Mutations in a minibinder against a Nocardioides response regulator

The target was a response regulator from Nocardioides, possibly a single domain of it.

Target sequence: MVNTLVVDDDVDVLEFVAALLGRAGHEVTTSVNGLEAFDLLLAEDFDLCVLDHELPGLTGLEIAGAFRESGKTTRFVLVSGLTRLKLEGAEPIHEFVRKPFDPDQFLKIVKELLAT

Starting binder sequence: RRSSFLVNFTRDELESFFEDFIKSVDESLSASKKLEDFLKFIKKRLGVDELSDENRRLALVFFADQMPERRQ

This is the structural model for those sequences.
Amino acid sequence: MVNTLVVDDDVDVLEFVAALLGRAGHEVTTSVNGLEAFDLLLAEDFDLCVLDHELPGLTGLEIAGAFRESGKTTRFVLVSGLTRLKLEGAEPIHEFVRKPFDPDQFLKIVKELLAT
Amino acid sequence: RRSSFLVNFTRDELESFFEDFIKSVDESLSASKKLEDFLKFIKKRLGVDELSDENRRLALVFFADQMPERRQ
């Protein structure tokens, strides 16, 4: 139903987020690096992409930025365990979620983002 | 480094880089590999080791727009 890409090089986080969204009815594709994610976003249409920022290859902001102006309707959520508050200049992401996060709050944020 | 890093790429400049790049690109490569080669091409053309964060972002945005290999 909701076609979602989850990208995180931490397999435990990747599996947790994928399971959480899968239980919420998302069809989840996973990737562990930014270059693979870039290829997937070009090849498939996703409604949502949940990105860790610190990825091998391309960063989460670089990926979101590359696709924000491409005519895709994909919503981007950046999830980061680091205390990074620098979302300056172009704002390529739609939401920022800090790790660790409350699963119920995360799902609410995603649901509200997709309703817009 | 100095003036190139202070001036953001225009779309016309990116189009010119891309037009020259595609003359020698290996079309069998994945889009992400072509992207890596495109960034290397730009750096070589400019004689720099690195692009500024903003110019890297502008090149990525431009490149993604040029590579419509999605299912649609």

All structures and binding effects described here were computed, and none were measured.

1. Carrying R70->K/R71->M, the binder formed a predicted interaction about as strong as that of the starting design, which remained the running best. In the binder's third helix, R70 had packed against target L42 and A43, near the like-charged K72. Neither the new lysine nor either residue at position 71 made a steady contact. The lost packing may have been minor, or offset by reduced charge repulsion.

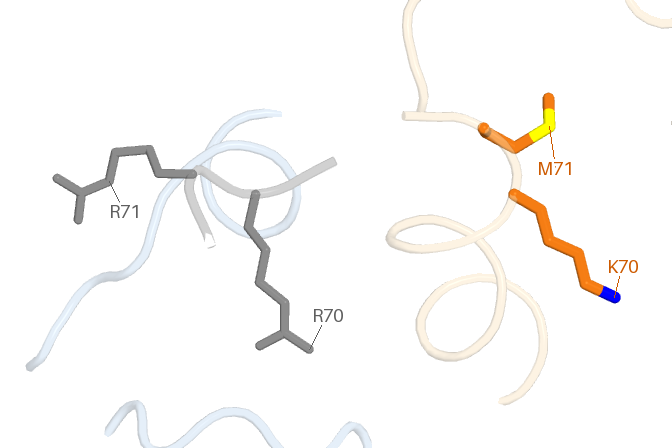
R70->K/R71->M, with the old binder overlaid on the new pose and no target residue close enough to draw; close-ups show old side chains gray, new ones orange and target residues blue. Throughout, dashed lines are the polar contacts of just the one model drawn; only those that persist from model to model count as bonds in the text.

2. With R57->I/A64->W in place, the binder was predicted to hold the target more loosely. Both positions lay in the third helix, where R57 had no steady partner and A64 rested against target F38 and A66. The mutant could not be placed reliably on the target. Tryptophan was plausibly too large for the alanine's niche, although the two effects were not separated.

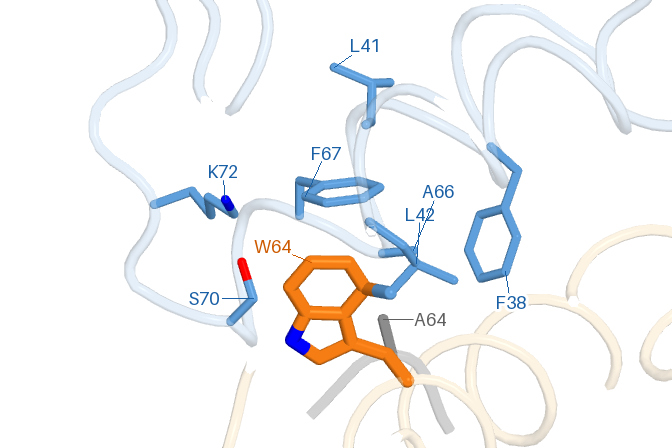
A64->W with target F38, L41, L42, A66, F67, S70 and K72.

3. Carrying F63->Y, the binder was expected to attach less firmly. F63, in the third helix, had packed against target F38, and the mutant's position was uncertain. Tyrosine adds only a hydroxyl, which may have been costly to bury in this nonpolar contact.

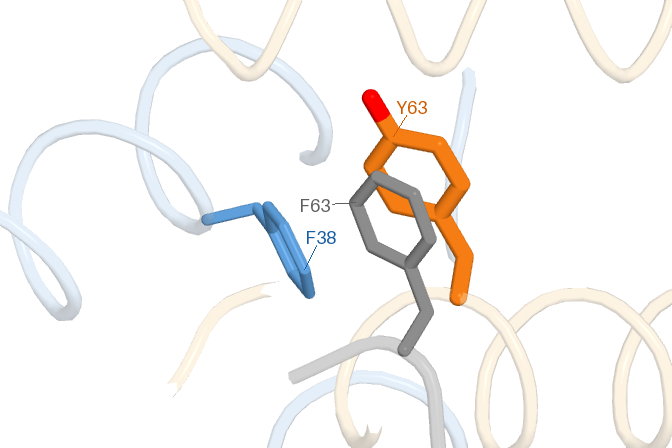
F63->Y with target F38.

4. As a variant of the running best, A31->I was a weaker binder in the model. A31, in the second helix, had hydrogen bonded through its backbone to target D39. No dependable arrangement emerged with isoleucine, whose branched side chain may have crowded this close approach.

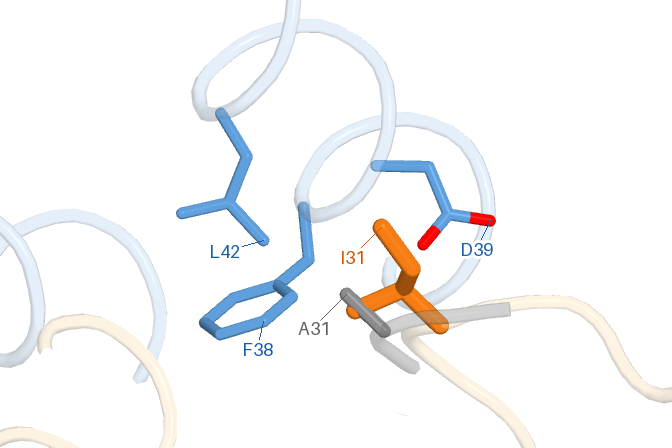
A31->I with target F38, D39 and L42.

5. Carrying A64->V, the binder formed a stronger predicted interaction and became the running best. Alanine had touched target F38 and A66, whereas valine packed against F38, F67, S70 and K72. Binder R57 also gained a salt bridge to target E69. The niche apparently had room for a modestly larger nonpolar group, though perhaps not for tryptophan.

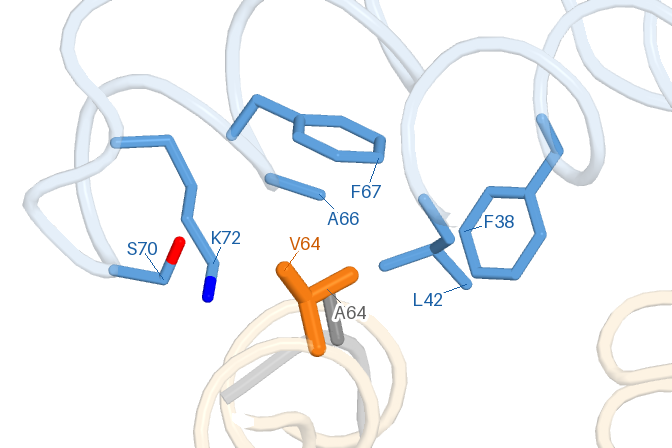
A64->V with target F38, L42, A66, F67, S70 and K72.

6. Once S32->I was introduced, predicted binding became far looser. This second-helix serine had packed against target L35 and hydrogen bonded to target D39 through both backbone and side chain. The mutant had no reliable placement. Isoleucine adds bulk and cannot donate a side-chain hydrogen bond, so it probably suited the neighboring carboxylate poorly.

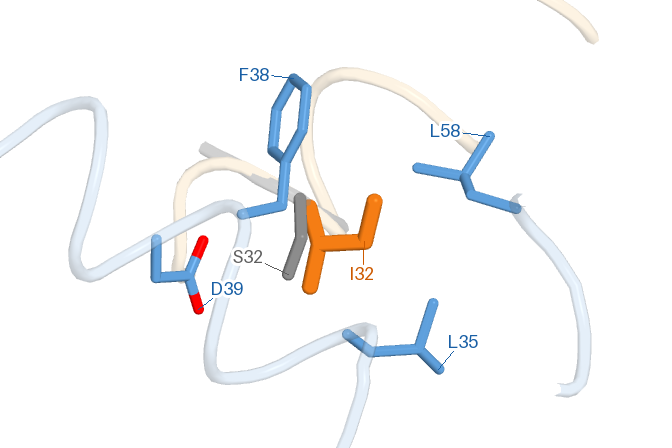
S32->I with target L35, F38, D39 and L58.

7. Carrying L60->Y, the binder was expected to attach much less firmly. L60, in the third helix, had lain against target E62, but with tyrosine the model settled on no convincing complex. A broad, rigid ring may not have fitted the space between the helices.

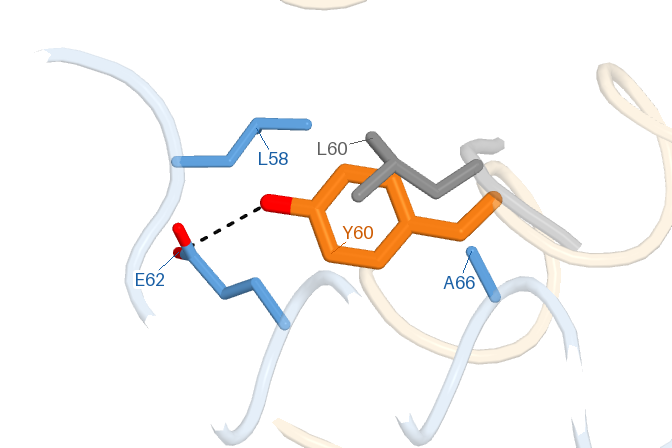
L60->Y with target L58, E62 and A66.

8. The E36->D/R71->P variant was predicted to be about as effective as the running best and was not retained. Binder E36, in the second helix, had packed against target L35, and binder R71 against target D45. Neither replacement kept a steady contact, suggesting that these interactions contributed little.

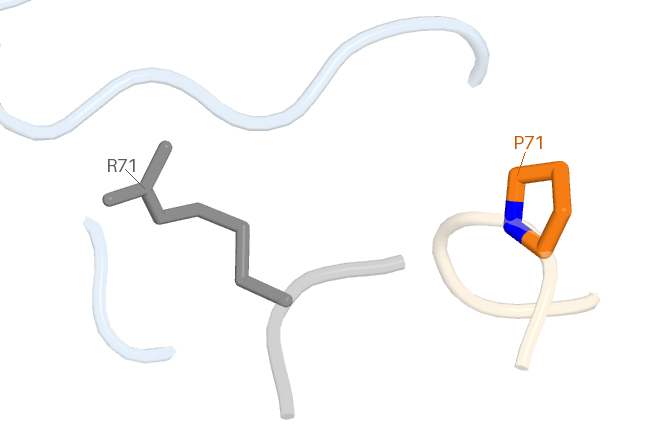
R71->P, with the old binder overlaid on the new pose and no target residue close enough to draw.

9. Carrying E36->P, the binder formed a far weaker predicted interaction. Proline touched target L35 just as glutamate had, so the contacts did not explain the loss. Proline lacks the amide hydrogen needed within a helix and may have distorted the segment bearing binder S32 and L35.

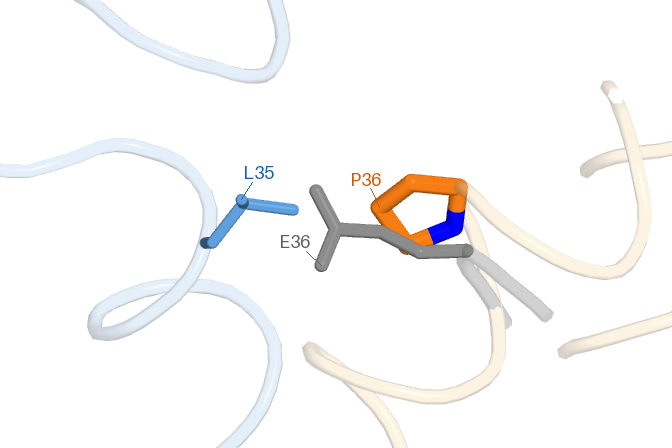
E36->P with target L35.

10. With R70->F in place, the binder was predicted to bind much as before, and the running best stood. The arginine had only grazed target D45, and phenylalanine found no lasting partner. Like the earlier lysine, this pointed to a tolerant position at the rim of the interface.

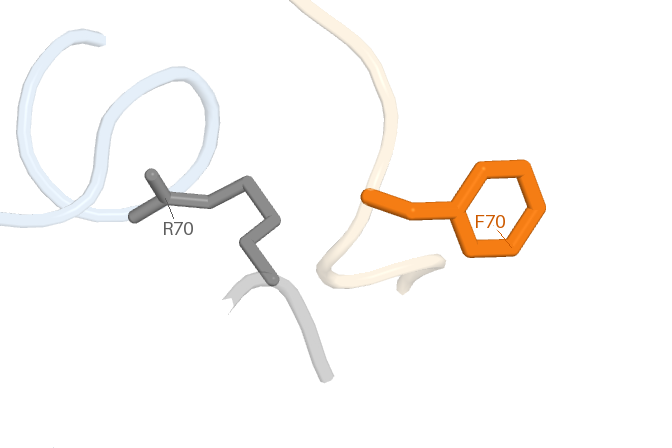
R70->F, with the old binder overlaid on the new pose and no target residue close enough to draw.

11. Carrying A31->P/V61->Q, the binder was expected to attach more firmly, and it became the running best. Position 31 exchanged its backbone hydrogen bond to target D39 for packing against L42. Proline is compact and is often tolerated near the start of a helix. In the third helix, V61 had touched target A66 and E69, while glutamine kept the E69 contact and hydrogen bonded to the backbone of G65. Binder L60 gained contact with target A66, but the R57 salt bridge and the contact of V64 with target S70 were lost. Either mutation, or both, could have supplied the gain.

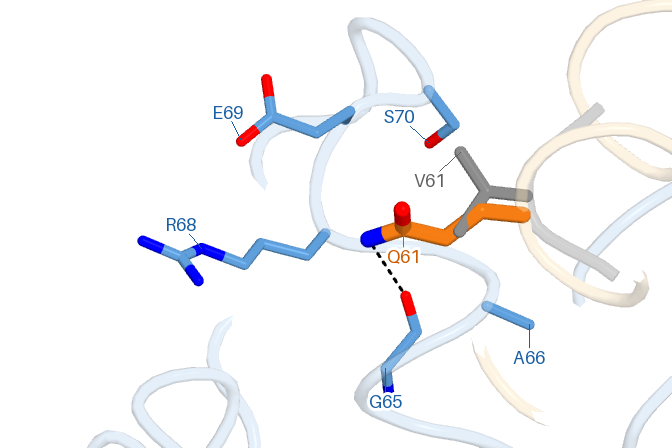
V61->Q with target G65, A66, R68, E69 and S70.

12. As a variant of the running best, S30->P/E36->L/L60->M was about equally effective in the model and was set aside. Binder loop position 30 still skimmed target D39, and L36 touched target L35 as glutamate had. M60 kept the leucine's contacts with target E62 and A66 and also reached L58. Binder R57 packed against target G65 but approached the like-charged R68, which may have offset the added packing.

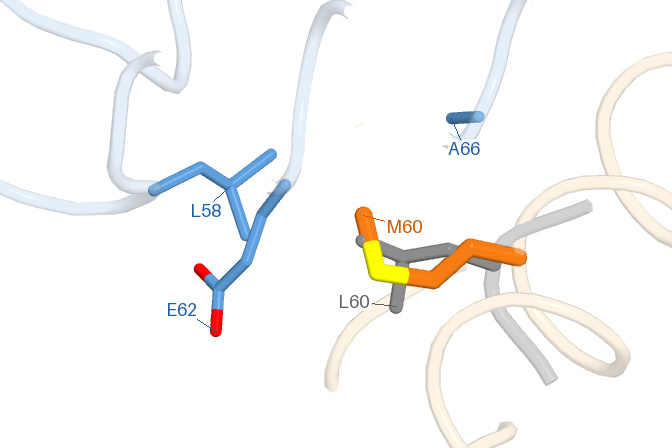
L60->M with target L58, E62 and A66.

13. Carrying L6->G/P68->L, the binder formed a stronger predicted interaction and became the running best. Position 6, in a binder loop, made no steady contact before or after. P68, late in the third helix, had none either, but leucine there packed against target L42, S70 and K72. This added packing, perhaps with a more regular helix, was the likelier cause, although neither mutation was tested alone.

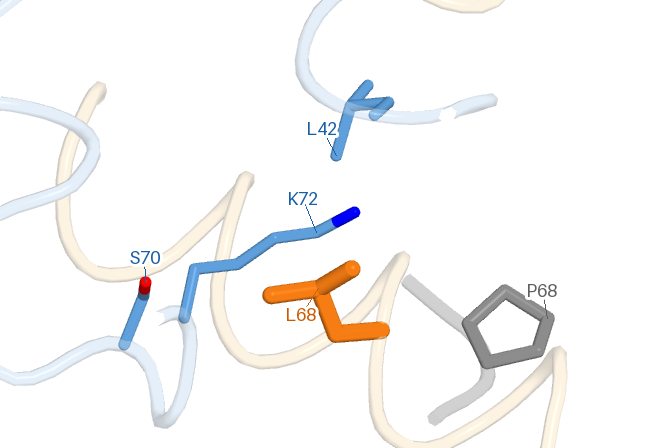
P68->L with target L42, S70 and K72.

14. Once E36->L/L60->M/R71->M was introduced, the binder was predicted to bind more tightly, and the mutant became the running best. L36 packed against target L35, which glutamate had by now only brushed. Flexible M60 extended the leucine's contact with target E62 to L58 and A66. M71 lay lightly against target L42 and A43, giving up the arginine's hydrogen bond to the L42 backbone but removing a positive charge near target K72. Binder S32 gained a hydrogen bond to the target L35 backbone and packing against F38, and binder R57 met target G65. Each mutation had appeared in an earlier neutral mutant, so the benefit probably depended on the combination or on the changed background.

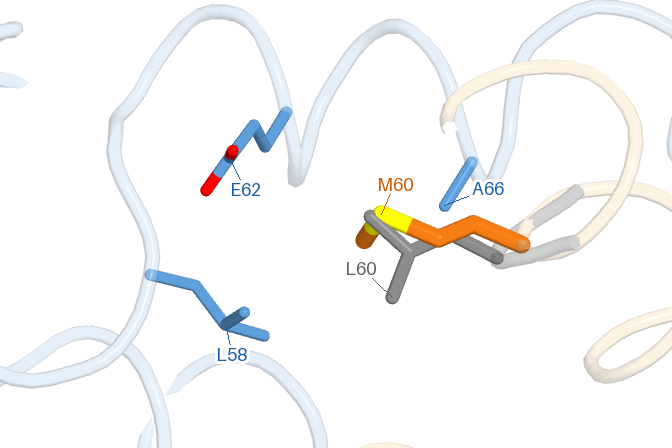
L60->M with target L58, E62 and A66.

15. Carrying P31->R/R56->L, the binder was expected to attach far less firmly. P31 had packed against target L42, and third-helix R56 had formed a salt bridge with target E62. The mutant's placement was uncertain. Leucine could not preserve that ion pair, and arginine, like isoleucine earlier, may have been too bulky at position 31, but their separate costs remained unknown.

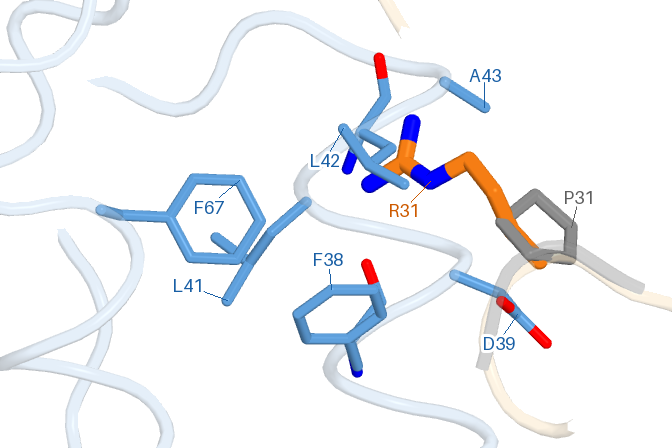
P31->R, with the variant overlaid on the earlier design's pose, among target F38, D39, L41, L42, A43 and F67.

16. The S30->N/L35->F variant was a weaker predicted binder than the running best. Asparagine, like serine, only grazed target D39. Binder L35, in the second helix, had packed against target F38 and L58, whereas phenylalanine retained only L58. Binder M60 and Q61 picked up contacts with target F38 and E69, respectively. However, S32 and Q61 lost hydrogen bonds to the backbone of target L35 and R68, and R57 left target G65. The larger ring may have shifted the helices, although it was not tested alone.

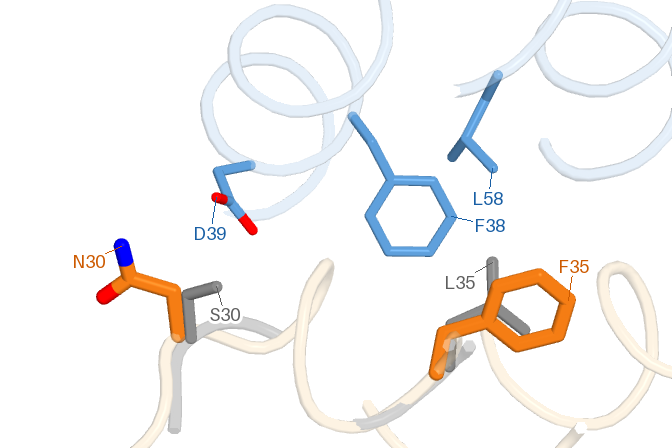
S30->N/L35->F with target F38, D39 and L58.

The best design overall was mutant 14, which carried L6->G/A31->P/E36->L/L60->M/V61->Q/A64->V/P68->L/R71->M. It had a confidently modelled interface and was predicted to bind far better than the starting design.

Final binder sequence: RRSSFGVNFTRDELESFFEDFIKSVDESLSPSKKLLDFLKFIKKRLGVDELSDENRRLAMQFFVDQMLERMQ

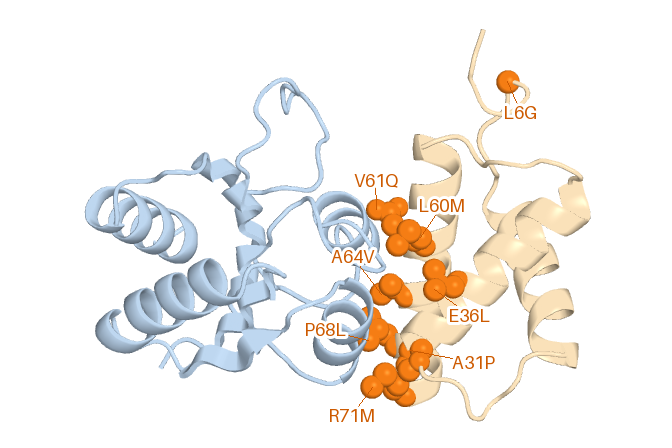
The final complex, with the target pale blue, the binder pale orange and side chains that differ from the start as orange spheres.

For this target, the predictions favored nonpolar side chains of well-matched size from the binder's second and third helices. Binder L35, F63 and V64 gathered around target F38, while P31, M67 and L68 covered target L42. Flexible M60 spanned target L58, E62 and A66, and L36 lay against target L35. Polar groups complemented this packing: a small hydrogen-bond donor at binder position 32 for target D39, a positive charge at 56 for target E62, and glutamine at 61 for the backbone of target G65 and R68. Support for several of these choices came only from modelled contacts or combined mutations. Binder positions 70 and 71 tolerated varied residues. The predictions disfavored isoleucine at binder positions 31 and 32, proline at 36 and tyrosine at 60 or 63. Less certainly, they also argued against arginine at 31, phenylalanine at 35, tryptophan at 64 and removal of the charge at 56.